# Side-chain changes in a minibinder against a NadR/Ttd14 AAA domain

The site on this NadR/Ttd14 AAA domain-containing protein, from the Terrabacteria group, poses a problem of mixed chemistry. Aromatic and aliphatic side chains lie beside a glycine-rich loop and several charged groups, so a binder must cover nonpolar surface without leaving buried polar atoms unpaired.

Target sequence: MSLRRFVLTGAPGSGKTLLLQALAEQGWSVVPHAATDVIAAEQARGVDEPWERNDLVDSVVSLQRQREVTPPAAGADVQVFDRSPLCTLALTRYLRRPVSPLLAAEVDRVLHEHVYEPQVLLVRPLGFVQATAARRVRYEDSLVFERVHVAVYREHGFTLVDVPPAELSNRVAVVKQVISKA

Starting minibinder, 70 residues: MSEELKEILKDFDKNDRKDVVKLISYYAQNKSKMSPEEIQKLTKLFLEVASYGGFSSEMLIAIIWMVGAD

Predicted complex (target, then binder):
């Protein structure tokens, strides 16, 4: 039986972190977001703003690949990945930055080797934004980033499956149903 | 709430880049150990303003996304 890897992604305001925590508490193998850990490690080394460094993206890609090739603990047959190299491609596109050779190669590799299942879980915003002008601008900007994610995944043959705004337990049930039906 | 987070938030100035960077750093370093309540509080704080610390809106959204403040 082969290992199945599902990507879970979402823009700021989605509640994705709490959803992943709930899945982990239920015993699912969850692979954490590589970018968080790269940033934390760089800051621990005294680099205050790692996002200003030219090599940040390649560090994220390298850690992501390491996690993709590492077997899950306890021999699980499903992993839920908090994002993928396609999310890193979406970030690069959103910021209008060049795609590094390492990022391009990893995107190609995950596609050709079928590293991830074709169903990508898109955790939609919870809709808690109030009607202040500042909050509307922030929410609208996050939707622009979400649309870039959708475009990148669709261009590469993935199917996005919405995890709609709902109570946490209902969102967990949607994730489990998608994984079960895949 | 940790004493470190209390100190960061005590006189937090959203227009001071150093304050914003300290908060981002705290979140990135401690996210795995935070309670759901702390995660929700910090995530809301990151999303409540159009800009922090002289970052463009796009760059702030990208940073928030990279540290997983969602």
């Amino acid at each position: 039986m082969s290992l199945r890897r599902f990507v879970l992604t979402g823009a700021p305001g989605s509640g994705k972190t709490l959803l992943l925590q709930a899945l982990a508490e239920q015993g699912w193998s969850v692979v954490p977001h590589a970018a968080t850990d790269v940033i934390a490690a760089e800051q621990a080394r005294g680099v205050d703003e790692p996002w200003e460094r030219n090599d940040l993206v390649d560090s994220v890609v390298s850690l992501q690949r390491q996690r993709e090739v590492t077997p899950p603990a306890a021999g699980a047959d499903v992993q839920v990945f908090d994002r993928s190299p396609l999310c890193t491609l979406a970030l690069t596109r959103y910021l209008r930055r060049p795609v590094s050779p390492l990022l391009a190669a990893e995107v190609d590799r995950v596609l050709h080797e079928h590293v991830y299942e074709p169903q990508v879980l898109l955790v939609r915003p919870l809709g808690f934004v109030q009607a202040t002008a500042a909050r509307r601008v922030r929410y609208e900007d996050s939707l622009v980033f979400e649309r870039v994610h959708v475009a990148v995944y669709r261009e590469h043959g993935f199917t996005l499956v919405d995890v709609p705004p709902a109570e946490l337990s209902n969102r967990v049930a949607v994730v489990k149903q998608v994984i079960s039906k895949a | 709430m940790s004493e470190e987070l209390k100190e960061i938030l005590k006189d937090f100035d959203k227009n001071d880049r150093k304050d914003v960077v300290k908060l981002i750093s705290y979140y990135a370093q401690n996210k795995s150990k935070m309670s759901p309540e702390e995660i929700q509080k910090l995530t809301k704080l990151f999303l409540e303003v159009a800009s922090y610390g002289g970052f463009s809106s796009e760059m702030l959204i990208a940073i928030i996304w990279m540290v997983g403040a969602d």

All structures and effects are computed rather than measured, with each effect taken from a comparison of predicted interfaces. Each variant is built on and compared with the template, meaning the best design so far. Changes always refer to binder residues.

## 1. A62->V/W65->K

Both positions lie in binder helix 4. A62 rests against target L95, while W65 sits among target P12, H33, R83, C87, L91, F145 and H149. The variant is predicted to bind far worse, and the starting design remains the template.

Binder V62 still meets target L95. Binder K65 gains a hydrogen bond to the backbone of target G10, but keeps only P12 and F145 as packing partners and brings its positive charge near target R83. Lost aromatic packing and charge repulsion are the likely causes, although the two changes are not separated.

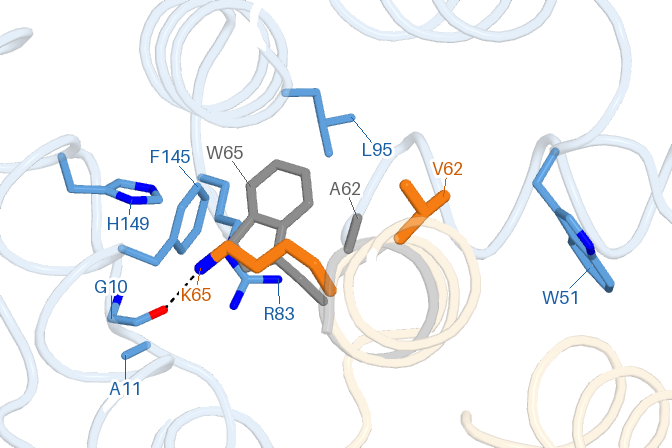
W65->K and A62->V with target G10, R83, L95, F145 and H149, showing old side chains in gray, new ones in orange and target residues in blue. The close-ups each come from a single predicted structure, whose polar contacts are dashed; the text goes by what most predictions agree on, which may be fewer bonds.

## 2. I61->L

Binder I61, in helix 4, lies against target Y94, R138, D141 and F145. With leucine here, computed binding goes up, and the variant becomes the template.

Binder L61 keeps those partners and also reaches target P12, while binder W65 gains a hydrogen bond to the backbone of target G10. Leucine branches farther from the main chain than isoleucine and generally suits helices better, which may help this segment settle into the site.

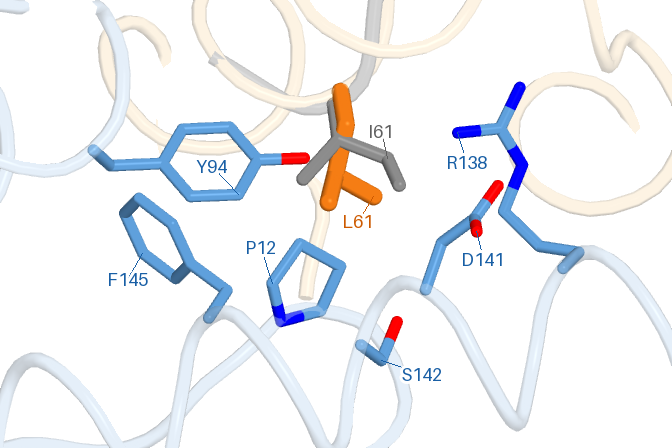
I61->L among target P12, Y94, R138, D141 and F145.

## 3. F55->M/V67->S

Binder F55, in the loop before helix 4, contacts target W51. Binder V67, at the end of that helix, touches target I39 and makes a backbone hydrogen bond to target T36. The pair underperforms in silico by a wide margin and is dropped.

Binder M55 only grazes target W51 and E52. Binder S67 keeps the backbone bond but loses target I39, and nearby binder W65 loses hydrogen bonds to target G10 and R83. Reduced nonpolar contact is a plausible cause, but this variant alone cannot assign it to either position.

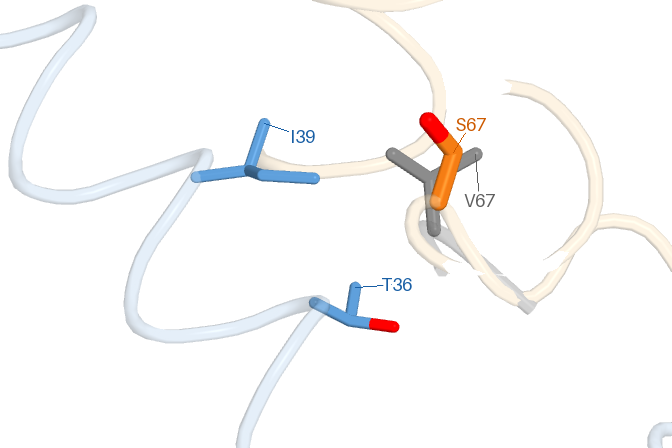
V67->S beside target T36 and I39.

## 4. L60->Y/M66->L

In binder helix 4, L60 makes marginal contact with target R138. Binder M66 nestles against target A35, I39, L56 and L91, and its backbone bonds to target H33 and T36. This variant is predicted to bind better, and both changes join I61->L in the template.

Binder Y60 has no stable partner on the target. Binder L66 retains target I39, L56 and L91, along with backbone bonds to H33 and T36. Elsewhere, binder W65 gains target T88 and binder V21 gains target W51, while binder L61 loses target Y94. The less flexible leucine may fill the hydrophobic patch at a lower entropic cost, though an indirect contribution from the tyrosine cannot be excluded.

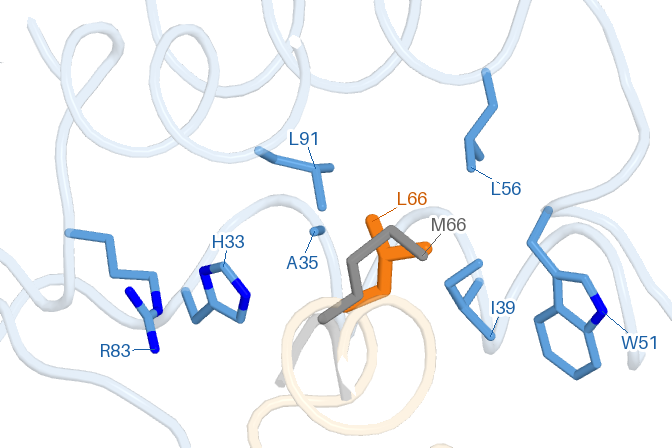
M66->L with target H33, A35, I39, L56 and L91.

## 5. Y27->L/Q29->P

In binder helix 2, Y27 brushes target T17 and Q29 leans on target A40. Computed binding is essentially unchanged, so the template stays.

Binder L27 makes no lasting contact, and P29 meets target Q43. Binder S25 now bonds to that glutamine through its backbone instead of its side chain. These small exchanges may offset one another.

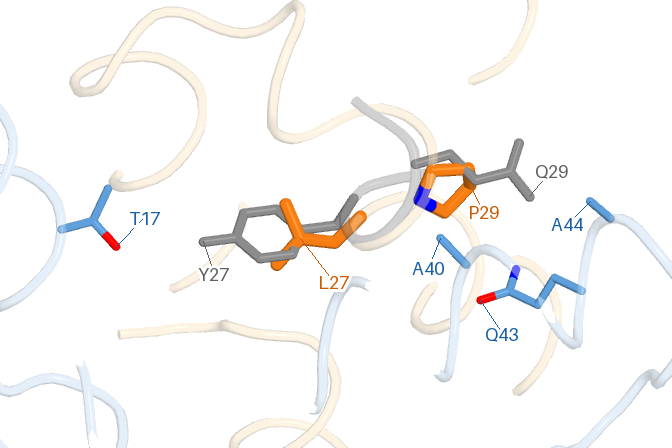
Q29->P and Y27->L near target T17, A40, Q43 and A44.

## 6. M34->L

Binder M34, in the loop between helices 2 and 3, forms a backbone hydrogen bond to target Q21. The change is expected neither to help nor to hurt, and is not kept. Leucine makes the same bond, as might be expected of a contact that does not use the side chain.

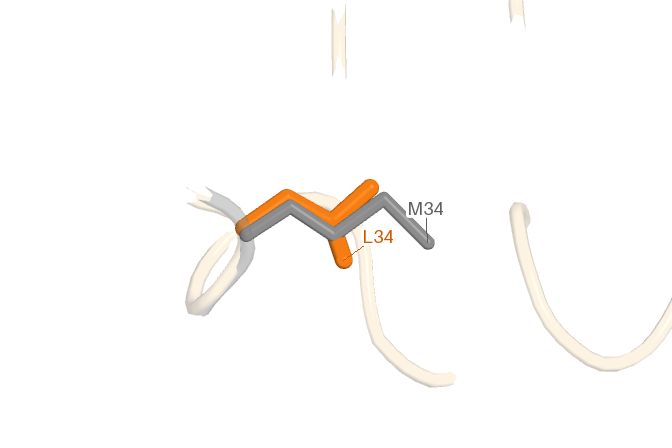
M34->L, with no target residue close enough to be drawn.

## 7. G53->P

Binder G53 lies in the loop before helix 4 and has no persistent target contact. The variant performs about like the template in silico and is set aside. Proline also finds no partner, and small contact gains and losses elsewhere suggest that stiffening this position brings no net benefit.

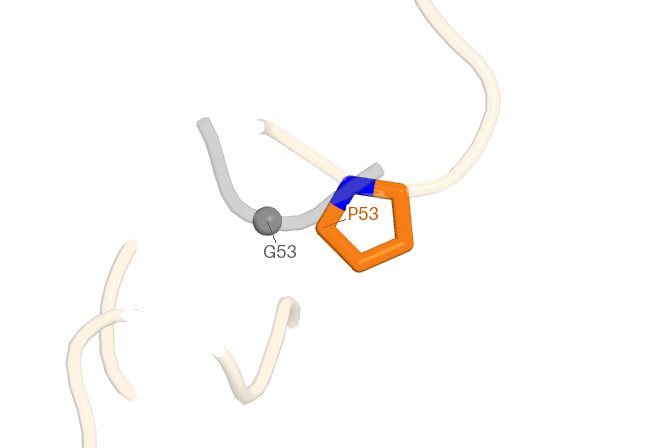
G53->P, with no target residue within drawing range.

## 8. L61->A/V67->I

In the current template, binder L61 contacts target D141, and binder V67 touches target I39 while bonding through its backbone to T36. Predicted binding stays about level, and neither change is adopted.

Binder A61 meets target Y94, and I67 preserves both of the valine's contacts. Unless the changes compensate for each other, bulk at position 61 is dispensable. Alanine and leucine both favor helices, which fits a conformational reading of variant 2.

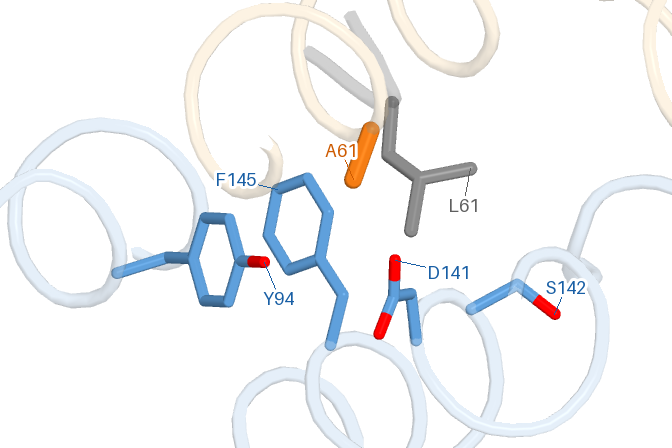
L61->A with target Y94, D141, S142 and F145.

## 9. A28->V/I64->L

Binder A28 in helix 2 touches target A40, and binder I64 in helix 4 touches target P12. By the model, the variant is about as likely to bind as the template, which is retained.

Binder V28 adds target I39, and L64 stays on target P12, although binder W65 loses that proline. Both sites appear to accept a similar aliphatic residue.

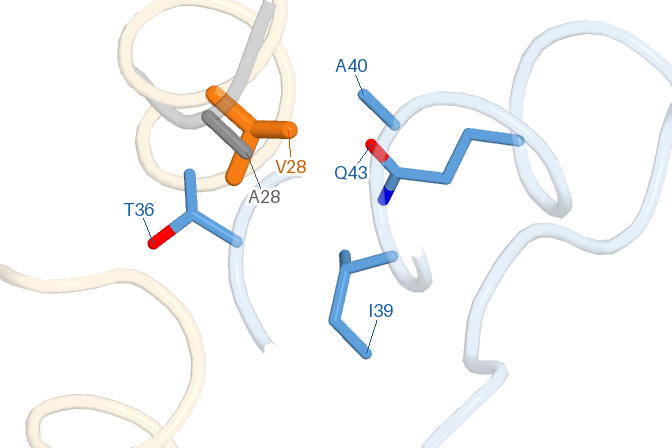
A28->V facing target T36, I39, A40 and Q43.

## 10. E48->D

Binder E48, in helix 3, lies along target R135 and forms a salt bridge with it. Shortening the acid leaves computed binding about the same, and the change is not carried forward. Aspartate loses the packing but keeps the salt bridge, so the extra methylene seems to add little.

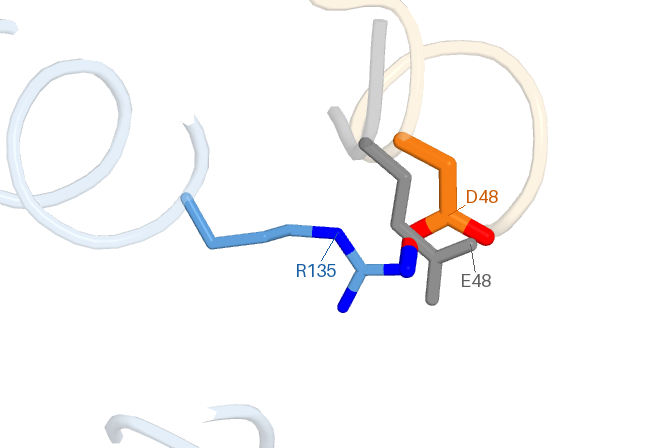
E48->D opposite target R135.

## 11. I63->M/W65->L

Binder I63, in helix 4, contacts target W51. Binder W65 is surrounded by target P12, H33, R83, C87, T88, L91 and F145, and hydrogen-bonds to H149. Computed binding goes down sharply, and the variant is discarded.

Binder M63 has no stable contact, L65 reaches only target L91, and the binder shifts on the target. Together with variant 1, this suggests that the pocket needs a large ring that neither lysine nor leucine can replace. Both variants carry a second change, however, so the tryptophan's share is not isolated.

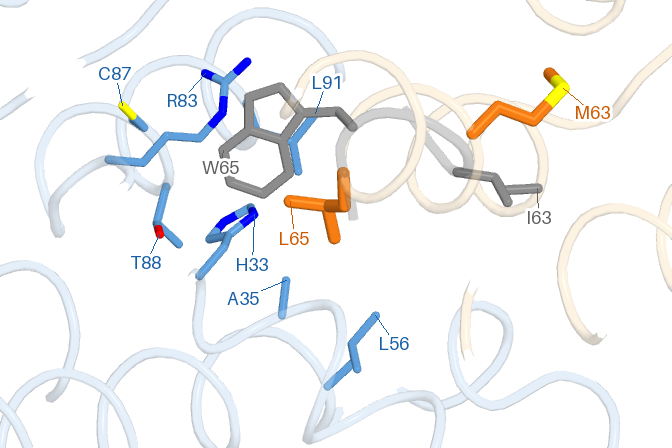
W65->L and I63->M with target H33, R83, C87, T88 and L91.

## 12. E48->D/V49->L

Binder E48 pairs with target R135, and the adjacent loop residue V49 bonds through its backbone to target R138. The variant is predicted to bind about as well as the template and is not kept. Both polar interactions survive, probably because neither depends on the exact length of the side chain.

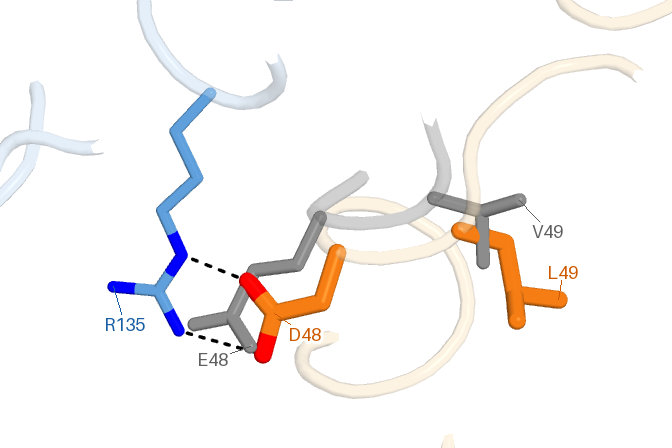
E48->D and V49->L near target R135.

## 13. F55->I

The ring of binder loop residue F55 rests on target W51. With isoleucine in its place, computed binding holds steady, and the template is unchanged.

Binder I55 makes no consistent target contact, so the aromatic pairing appears dispensable. This points toward V67->S as the more damaging change in variant 3, although methionine and isoleucine need not behave alike at position 55.

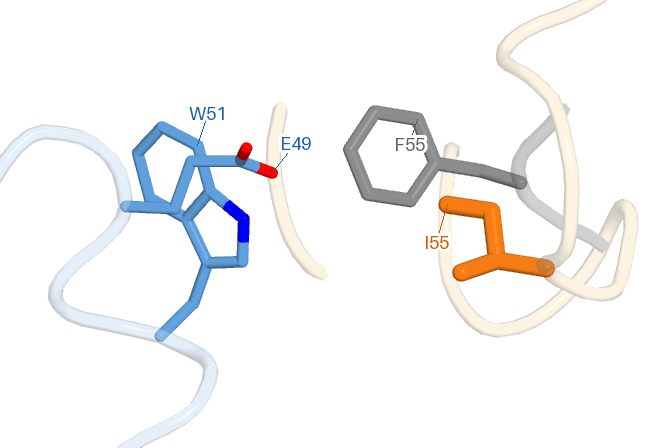
F55->I beside target E49 and W51.

## 14. A69->W/D70->Q

In the binder's C-terminal tail, A69 lightly touches target P12, G13 and T17. Binder D70 forms salt bridges with target K16 and R83, and its backbone bonds to target G15, K16 and T17. The pair is expected to hurt binding greatly and is rejected.

Binder Q70 keeps the backbone bonds but loses both salt bridges, and W69 only skims target P12 and T17. Removing an acidic side chain from this basic spot probably outweighs any relief of repulsion from target D82. The bulky tryptophan may add to the penalty.

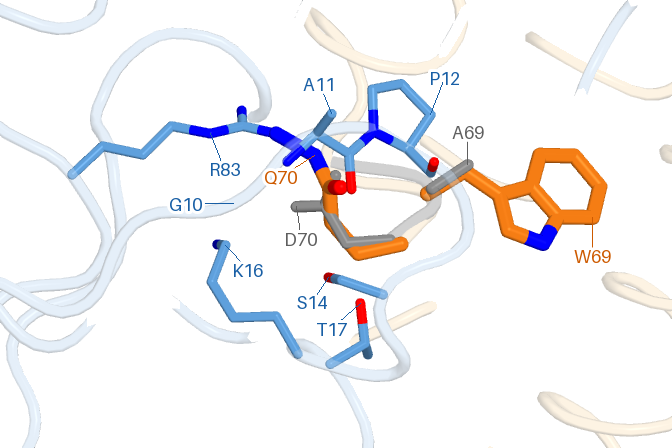
D70->Q and A69->W with target P12, S14, K16, T17 and R83.

## 15. S57->D

Binder S57, early in helix 4, hydrogen-bonds to target D141. The variant roughly matches the template in silico and is not adopted. Aspartate forms a salt bridge with target R138 but also sits near the negative target D141, so attraction and repulsion may cancel.

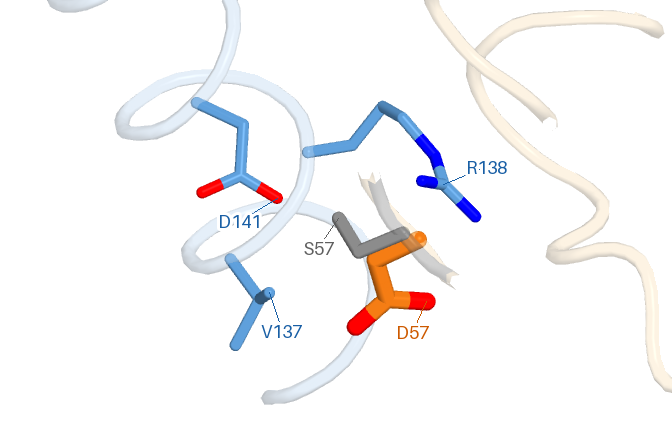
S57->D near target V137, R138 and D141.

## 16. L47->M

Binder L47, in helix 3, lies against target G13. Methionine makes no clear difference to predicted binding, and leucine stays. Binder M47 touches target P12, G13 and R138 and adds a backbone bond to the arginine. The contacts do not explain why this broader footprint brings no gain.

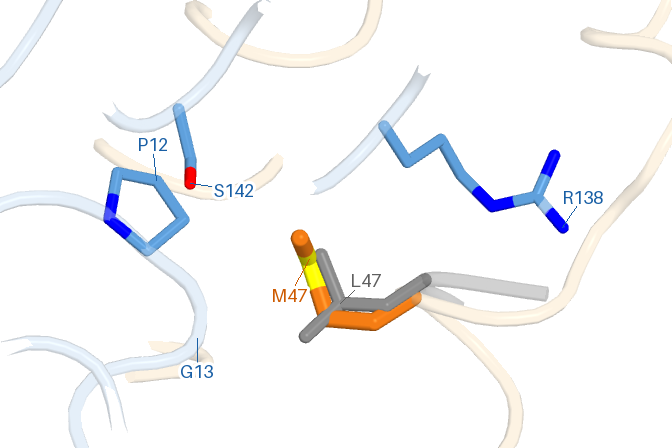
L47->M among target P12, G13, R138 and S142.

## 17. A28->V

Binder A28, which contacts target A40 from helix 2, is here changed alone. By the model, binding is about equally likely, and the template stands. As in variant 9, valine also reaches target I39, but binder Q29 loses target A40, so packing seems merely to be redistributed.

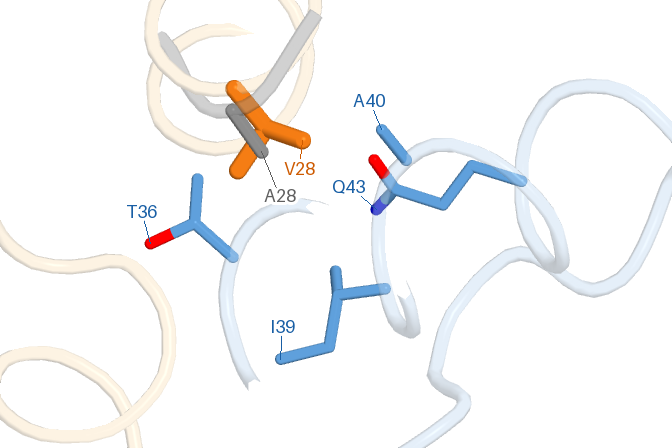
A28->V alone, with target T36, I39, A40 and Q43.

## 18. A69->Y

Binder tail residue A69 makes only glancing contact with target P12, G13 and T17. The tyrosine variant is predicted to bind worse and is not kept.

Binder Y69 lies against target G13 and forms a main-chain hydrogen bond with it. However, binder L47 loses that glycine, and binder V21 and A28 lose target D48 and A40, respectively. A large ring here may disturb how the rest of the binder sits, which would also fit variant 14.

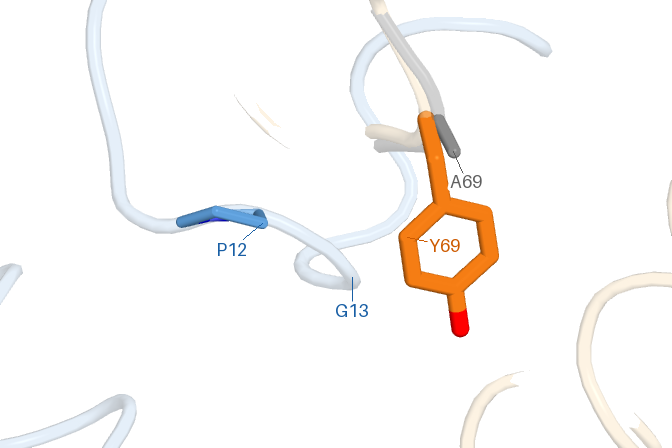
A69->Y beside target P12 and G13.

## The resulting design and what the predictions favor

The best design is variant 4, which carries I61->L/L60->Y/M66->L, all in helix 4. It is predicted to bind far better than the start, and its interface is modelled with confidence.

Final sequence: MSEELKEILKDFDKNDRKDVVKLISYYAQNKSKMSPEEIQKLTKLFLEVASYGGFSSEMYLAIIWLVGAD

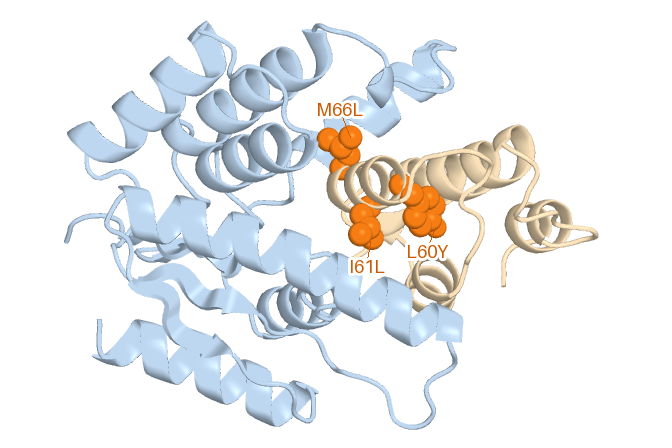
The final complex, with the target in pale blue, the binder in pale orange and side chains that differ from the start as orange spheres.

The predictions favor an interface carried by binder helix 4 and the tail. They point to tryptophan at position 65, filling the pocket around target H33, L91 and F145, and to an acid at position 70, facing target K16 and R83. Leucine at binder position 66 and valine or isoleucine at 67 suit the nonpolar surface around target I39. These preferences are inferred from paired changes, whereas single changes support leucine over isoleucine at position 61 and alanine over tyrosine at 69.

The positions varied in binder helices 2 and 3 and the connecting loops tolerate the replacements tried, but added contacts there bring no predicted gain. The predictions argue against a smaller or positive residue at binder position 65, a small polar one at 67, a bulky aromatic at 69, and loss of the negative charge at 70.